Tuning a minibinder against a bacterial CIA30 domain

A protein surface made of beta strands and glycine-rich loops poses a double problem. Its exposed backbone needs hydrogen-bond partners to replace the water a binder pushes away, while its nonpolar side chains need covering by groups of matching shape. Here that surface belongs to an NADH:ubiquinone oxidoreductase intermediate-associated protein 30 (CIA30) domain-containing protein from Gammaproteobacteria, and the binder has 64 residues. All structures and outcomes are computed predictions, untested by experiment.

Target sequence: MGGRSSGNVRQQEDALVFSGNLSLANNGGFASVEFKLLRPLASATIEQLILNVIADGRRYQLRLKTAYLPQGVAYVAEFTPQKHRYDYAFTLADFTGRYRGRSVLNLPALNFADVTHVGIMLADKTAGPFQITLYSLSVGMK

Starting binder: MKRKEINLKIDISIYLDDDDDDRLIIVRFLEGGRAIVIIKEGNKKKKYDIPTSELSDLFQYIKI

The two are predicted to dock like this:
């Protein structure tokens, strides 16, 4: 209790900016933004998720939750978004189960159609400013 | 491969350091350039209904 990380969101024209300062003080070191989906990502078979972002070269987590997962559990894929705008693609194989930073085995197989929440988290154990600018989340389908 | 952009103009939750007790910020962007911001710190809760253009100033004022 008593972590000192800061963070906020703002809209720029065609993007959402998540930024702040990560602090490791007082057992802190976590900053995340999460979006609740009103409807499934797509009704067709989804082959990949695609994030179009500019960031800072720090290591972020793409986090997916479903209704059947226990609280604190997510499917996680890590990526290191760079300082120029780029598409980062994620297939089902890129995700592993995590519980509060620990690997979890024997979860149901991830199906993108079951996703209820999408999140982006920074917890790379490095203090300092962070910024990730999200231009879009897209799905790639057959 | 066909590509479809997902609309993320919905409630945005921000978690800082632990979602149990310190800081949770929920931002909902509304039509007409407004936002609802809910800030929970421990047992305290404050709600703001402001123009989206004032969002940065609000975050600076509350030091988040």

Each trial alters the reference, meaning the best design so far, and is compared with it. Substitutions are always in the binder.

The first trial changes aspartate 21 to proline, at a loop position with no lasting contact with the target. The substitution is predicted to strengthen binding, and it enters the reference. The proline makes no lasting contact here either, so any benefit is probably indirect: its ring restricts the backbone and may steady the loop.

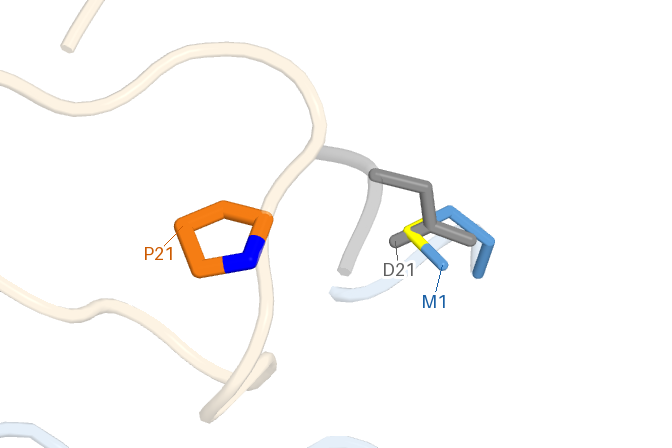
Aspartate 21 to proline near target Met1, with the old side chain gray, the new one orange and target residues blue. Each close-up shows one of several predicted models, with close polar atoms joined by dashes; the discussion ignores those that don't recur across predictions.

Next comes leucine 16 to serine, in the binder's second strand, where the leucine rests against target Ser6, Gly7 and Ala31. The modelled interaction gets much weaker, and the binder can no longer be placed reliably. These small target residues probably leave room that a bulky nonpolar side chain fills and a short polar one cannot.

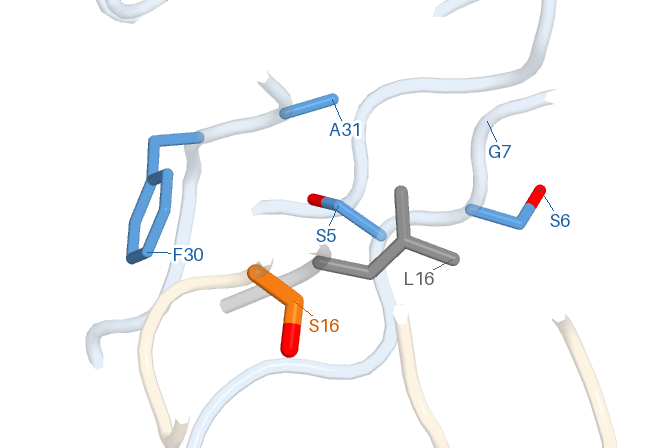
Leucine 16 to serine beside target Ser6, Gly7 and Ala31.

Aspartate 11 to glutamate lengthens a loop side chain that only grazes target Glu34, Phe35 and Lys36. Predicted binding is about the same, so the reference stands. The glutamate leans on Lys36 and forms a backbone hydrogen bond with it, but contacts elsewhere both appear and vanish, perhaps cancelling any gain.

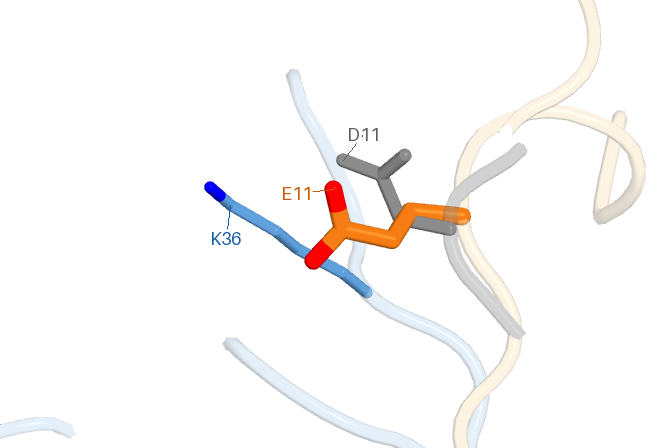
Aspartate 11 to glutamate beside target Lys36.

Tyrosine 61 to lysine alters a helix position that has no regular contact with the target. This design is predicted to bind better and becomes the reference. The lysine also stays clear of the target, although binder Ile10 now reaches target Leu37. Lysine suits an exposed helix, but the contacts offer no direct explanation.

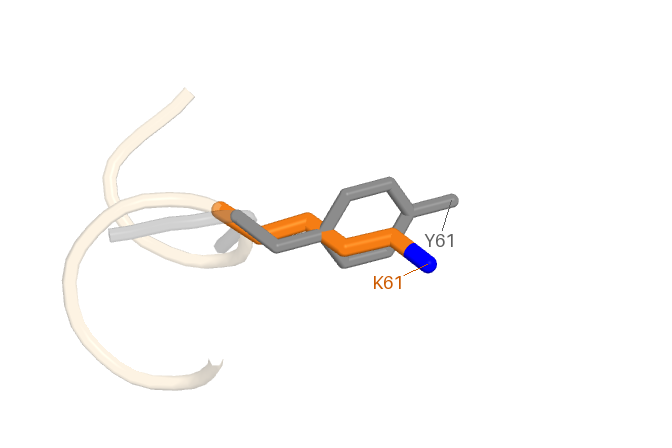
Tyrosine 61 to lysine, with no target residue close enough to be drawn.

The following trial takes lysine 9 to tyrosine, in the loop between the binder's first two strands, where the lysine has no settled partner. The change is expected to hurt considerably. The ring merely brushes target Asp14, Phe35 and Tyr135, while binder Ile10 loses Phe35 and Leu37, suggesting that the tyrosine disturbs the loop for little return.

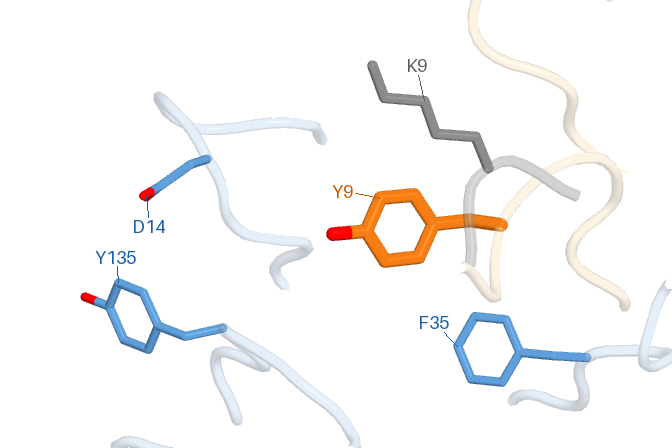
Lysine 9 to tyrosine near target Asp14, Phe35 and Tyr135.

Aspartate 57 to glutamate keeps the charge at another helix position without a steady target contact. Binding is predicted to weaken sharply. The glutamate finds no partner either; elsewhere, binder Ile10 loses target Phe35 and binder Ile14 gains target Asn8. These small shifts do not account for so large an effect.

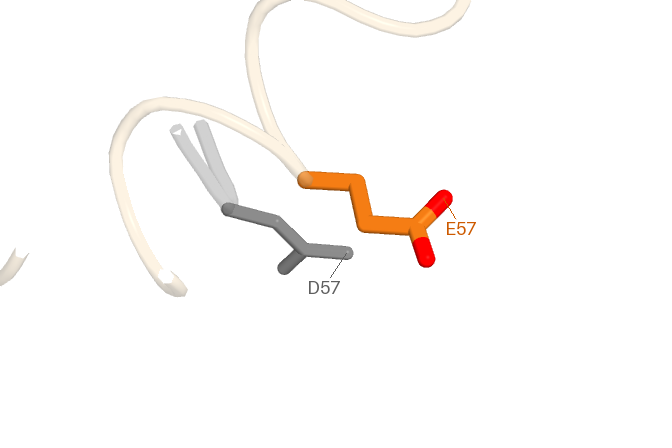
Aspartate 57 to glutamate, with no target residue within drawing range.

Isoleucine 6 to leucine swaps isomers just after the first strand. The isoleucine nestles among target Leu41, Leu137 and Val139, and its backbone hydrogen-bonds to Leu137. The variant is predicted to bind far worse. Leucine keeps all these partners, though binder Lys4 slips off target Met141. Isoleucine branches closer to the backbone, which may fit the patch better and favor an extended chain.

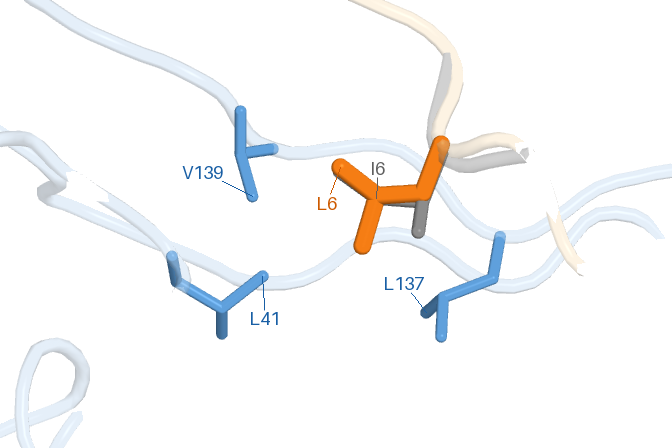
Isoleucine 6 to leucine among target Leu41, Leu137 and Val139.

Asparagine 7 to aspartate puts a charge on the adjacent loop residue, which has no persistent target contact. The modelled interaction becomes much weaker. Aspartate gains no partner, and binder Ile10 loses target Leu37. A charge may be unwelcome beside this nonpolar region, though the contacts leave the cause open.

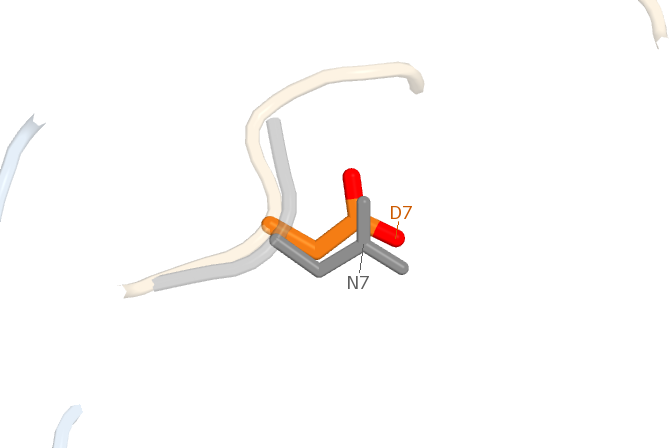
Asparagine 7 to aspartate, with no target residue near enough to show.

The next trial combines isoleucine 6 to leucine, at the Leu41, Leu137 and Val139 patch of the target, with lysine 9 to tyrosine, at a position lacking a regular partner. Together they are expected to hurt badly, as each does alone. Leu6 keeps the isoleucine's partners and Tyr9 now lies against target Phe35, but binder Ile10 again loses Phe35 and Leu37. Neither substitution rescues the other.

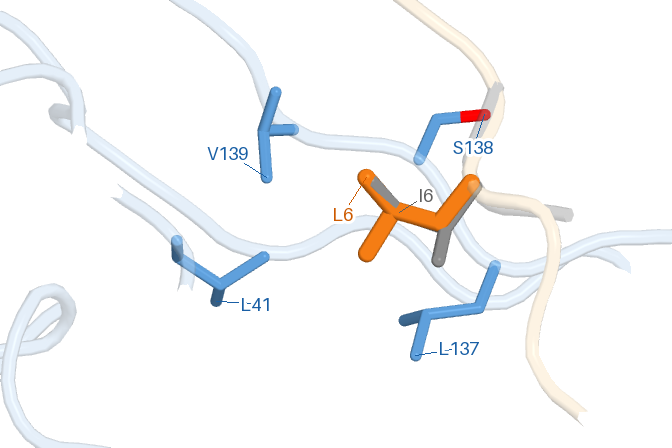
Isoleucine 6 to leucine in the double variant, with target Leu41, Leu137, Ser138 and Val139.

Phenylalanine 29 to leucine shrinks a side chain in the third strand that covers target Val9, Arg10, Gln11 and Leu16. This is predicted to weaken binding greatly. The leucine only skims Gln11 and Leu16 of the target. A broad, flat ring apparently spans this stretch in a way that the smaller branched group cannot.

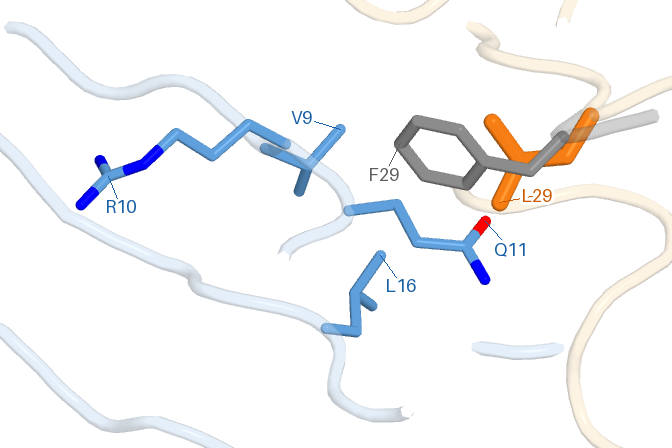
Phenylalanine 29 to leucine facing target Val9, Arg10, Gln11 and Leu16.

Isoleucine 10 to lysine is then paired with isoleucine 39 to valine. Ile10, in the loop, touches target Phe35, Leu37 and Leu38, while Ile39, in the fourth strand, has no stable target contact. The modelled interaction gets stronger, and both substitutions are carried forward. Neither new side chain holds the target, but binder Asn7 now meets Leu38 and forms a backbone hydrogen bond with it, and binder Ile6 adds target Ser138. The loop may have settled into a better position, although neither substitution can be credited alone.

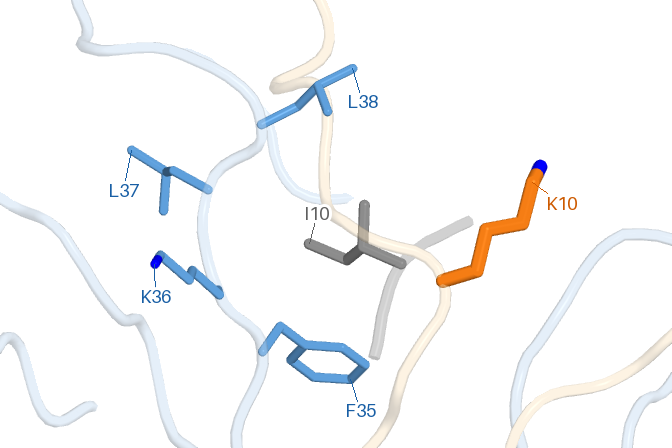
Isoleucine 10 to lysine near target Phe35, Lys36, Leu37 and Leu38.

Lysine 4 to tyrosine falls in the first strand, where the lysine's backbone hydrogen-bonds to target Val139. The result is predicted to bind much worse. Tyrosine retains that bond and adds contact with Val139 and Met141, while binder Ile14 loses target Asn8 and binder Asp19 loses target Gln71. The local contacts do not explain the decline; the ring may shift the binder as a whole.

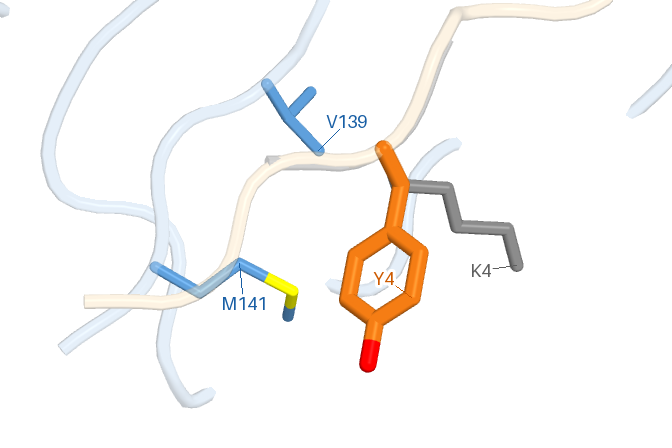
Lysine 4 to tyrosine beside target Val139 and Met141.

Arginine 3 to lysine changes the neighboring strand residue, which lies against target Ile50 and forms a salt bridge with target Asp87. Predicted binding is essentially unchanged, and arginine stays. Lysine preserves both interactions and also touches target Ser138, so either long, positive side chain seems adequate.

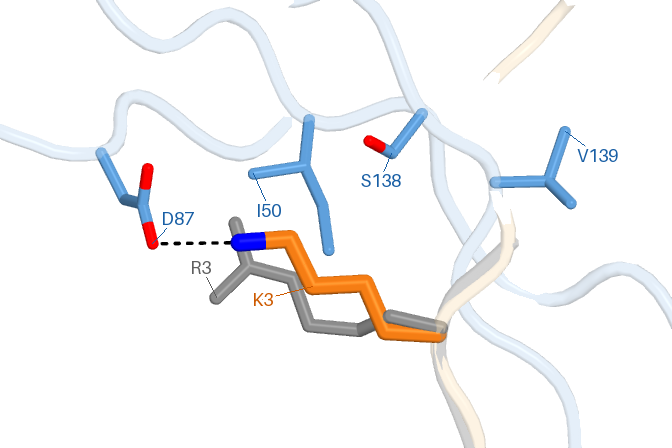
Arginine 3 to lysine with target Ile50, Asp87, Ser138 and Val139.

Leucine 8 to isoleucine comes together with aspartate 17 to asparagine, both in loops. Leu8 touches target Phe35 and Leu37. Asp17 hydrogen-bonds to the backbone of target Arg4, Ser5, Gly29 and Phe30, and to the Ser5 side chain. The pair is predicted to weaken binding severely. Ile8 keeps Phe35 but trades Leu37 for Leu134 and Leu137, while Asn17 loses the hydrogen-bond network. A carboxylate accepts bonds from clustered backbone NH groups better than a neutral amide does, making position 17 a plausible culprit, but the substitutions are not tested separately.

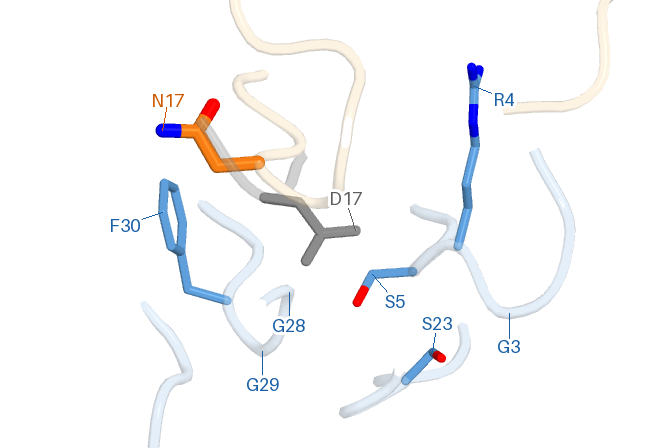
Aspartate 17 to asparagine among target Arg4, Ser5, Gly29 and Phe30.

Aspartate 11 to isoleucine revisits the loop residue that now lightly touches target Glu34 and Phe35. The substitution is expected to hurt a great deal. Isoleucine forms a backbone hydrogen bond with target Lys36 and contacts Lys36 and Leu38, but binder Asn7 loses its hold on Leu38. Since glutamate is tolerated in an earlier reference, the loop may need a polar or acidic residue here to keep its arrangement.

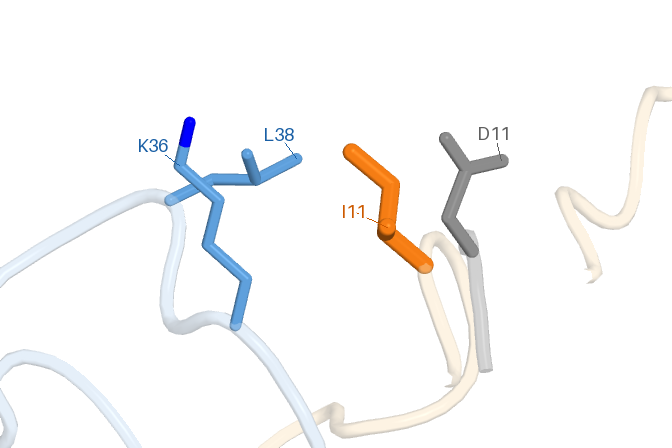
Aspartate 11 to isoleucine beside target Lys36 and Leu38.

Aspartate 19 to glutamine neutralizes a loop residue that forms a salt bridge with target Arg100 and hydrogen-bonds through its backbone to target Gln71. The modelled interaction gets far weaker. Glutamine lies against target Phe30 instead, and both polar links disappear, which suggests that the charge pair helps secure this loop.

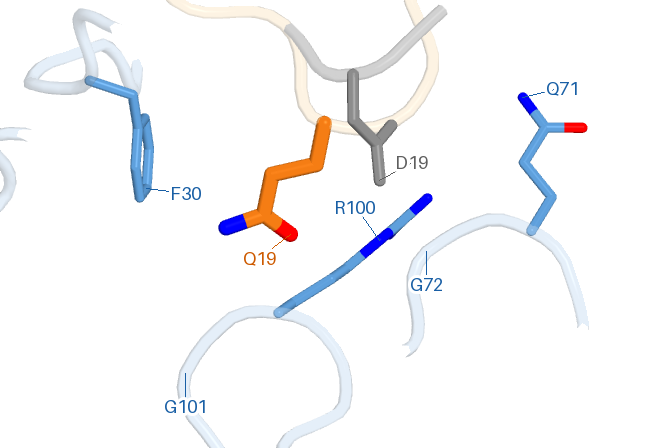
Aspartate 19 to glutamine near target Phe30, Gln71 and Arg100.

Arginine 3 to lysine returns, now with tyrosine 15 to lysine. Arg3 meets target Ile50 and Asp87, while Tyr15, in the second strand, rests on target Glu34 and shares a backbone hydrogen bond with target Ser32. This design is predicted to bind much worse. Lys3 keeps the arginine's partners, and Lys15 keeps the backbone bond but leaves Glu34 and sits near target Lys65. Because the change at position 3 is neutral alone, the lost ring and repulsion at position 15 are the likelier causes.

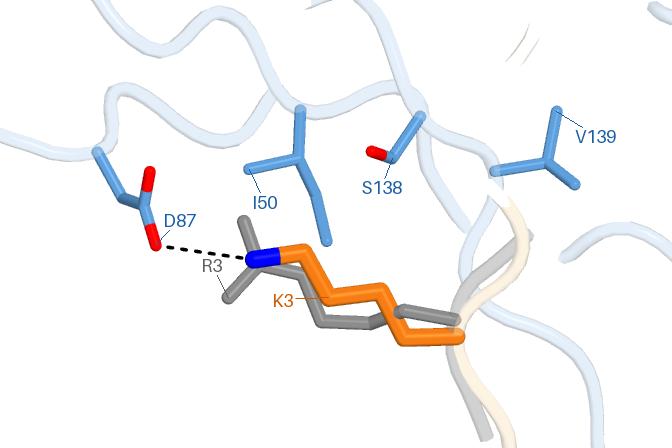
Arginine 3 to lysine in the double variant, with target Ile50, Asp87, Ser138 and Val139.

The best design overall carries aspartate 21 to proline, tyrosine 61 to lysine, isoleucine 10 to lysine and isoleucine 39 to valine. It is predicted to bind far better than the starting binder, with a confidently modelled interface in which Pro21 touches target Gln71.

Final binder: MKRKEINLKKDISIYLDDDDPDRLIIVRFLEGGRAIVIVKEGNKKKKYDIPTSELSDLFQKIKI

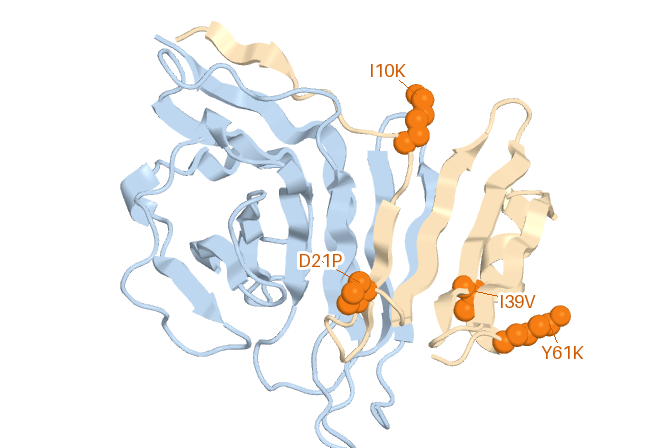
The final complex, with the target pale blue, the binder pale orange and the side chains that differ from the start as orange spheres.

The predictions favor a binder that pairs its backbone with the target's, using Lys2, Lys4 and Ile6 along target Met141, Val139 and Leu137, Asn7 and Lys9 along Leu38 and Lys36, and Ser13 and Tyr15 along Glu34 and Ser32. On that frame they favor isoleucine at binder position 6 for the nonpolar patch, leucine at 16 over target Gly7 and Ala31, and an aromatic ring at 29 across target Val9 to Gln11.

The favored charges are a long positive side chain at position 3 for target Asp87, aspartate at 19 for target Arg100 and, less certainly, aspartate at 17 for the glycine-rich loops. Things to avoid include shrinking side chains 16 and 29, tyrosine at 4 or 9, isoleucine at 11, aspartate at 7, glutamate at 57 and probably a positive charge at 15. Extra contact alone does not ensure stronger predicted binding, and the modelled gains come from positions at or beyond the rim of the interface, with its central side chains left intact.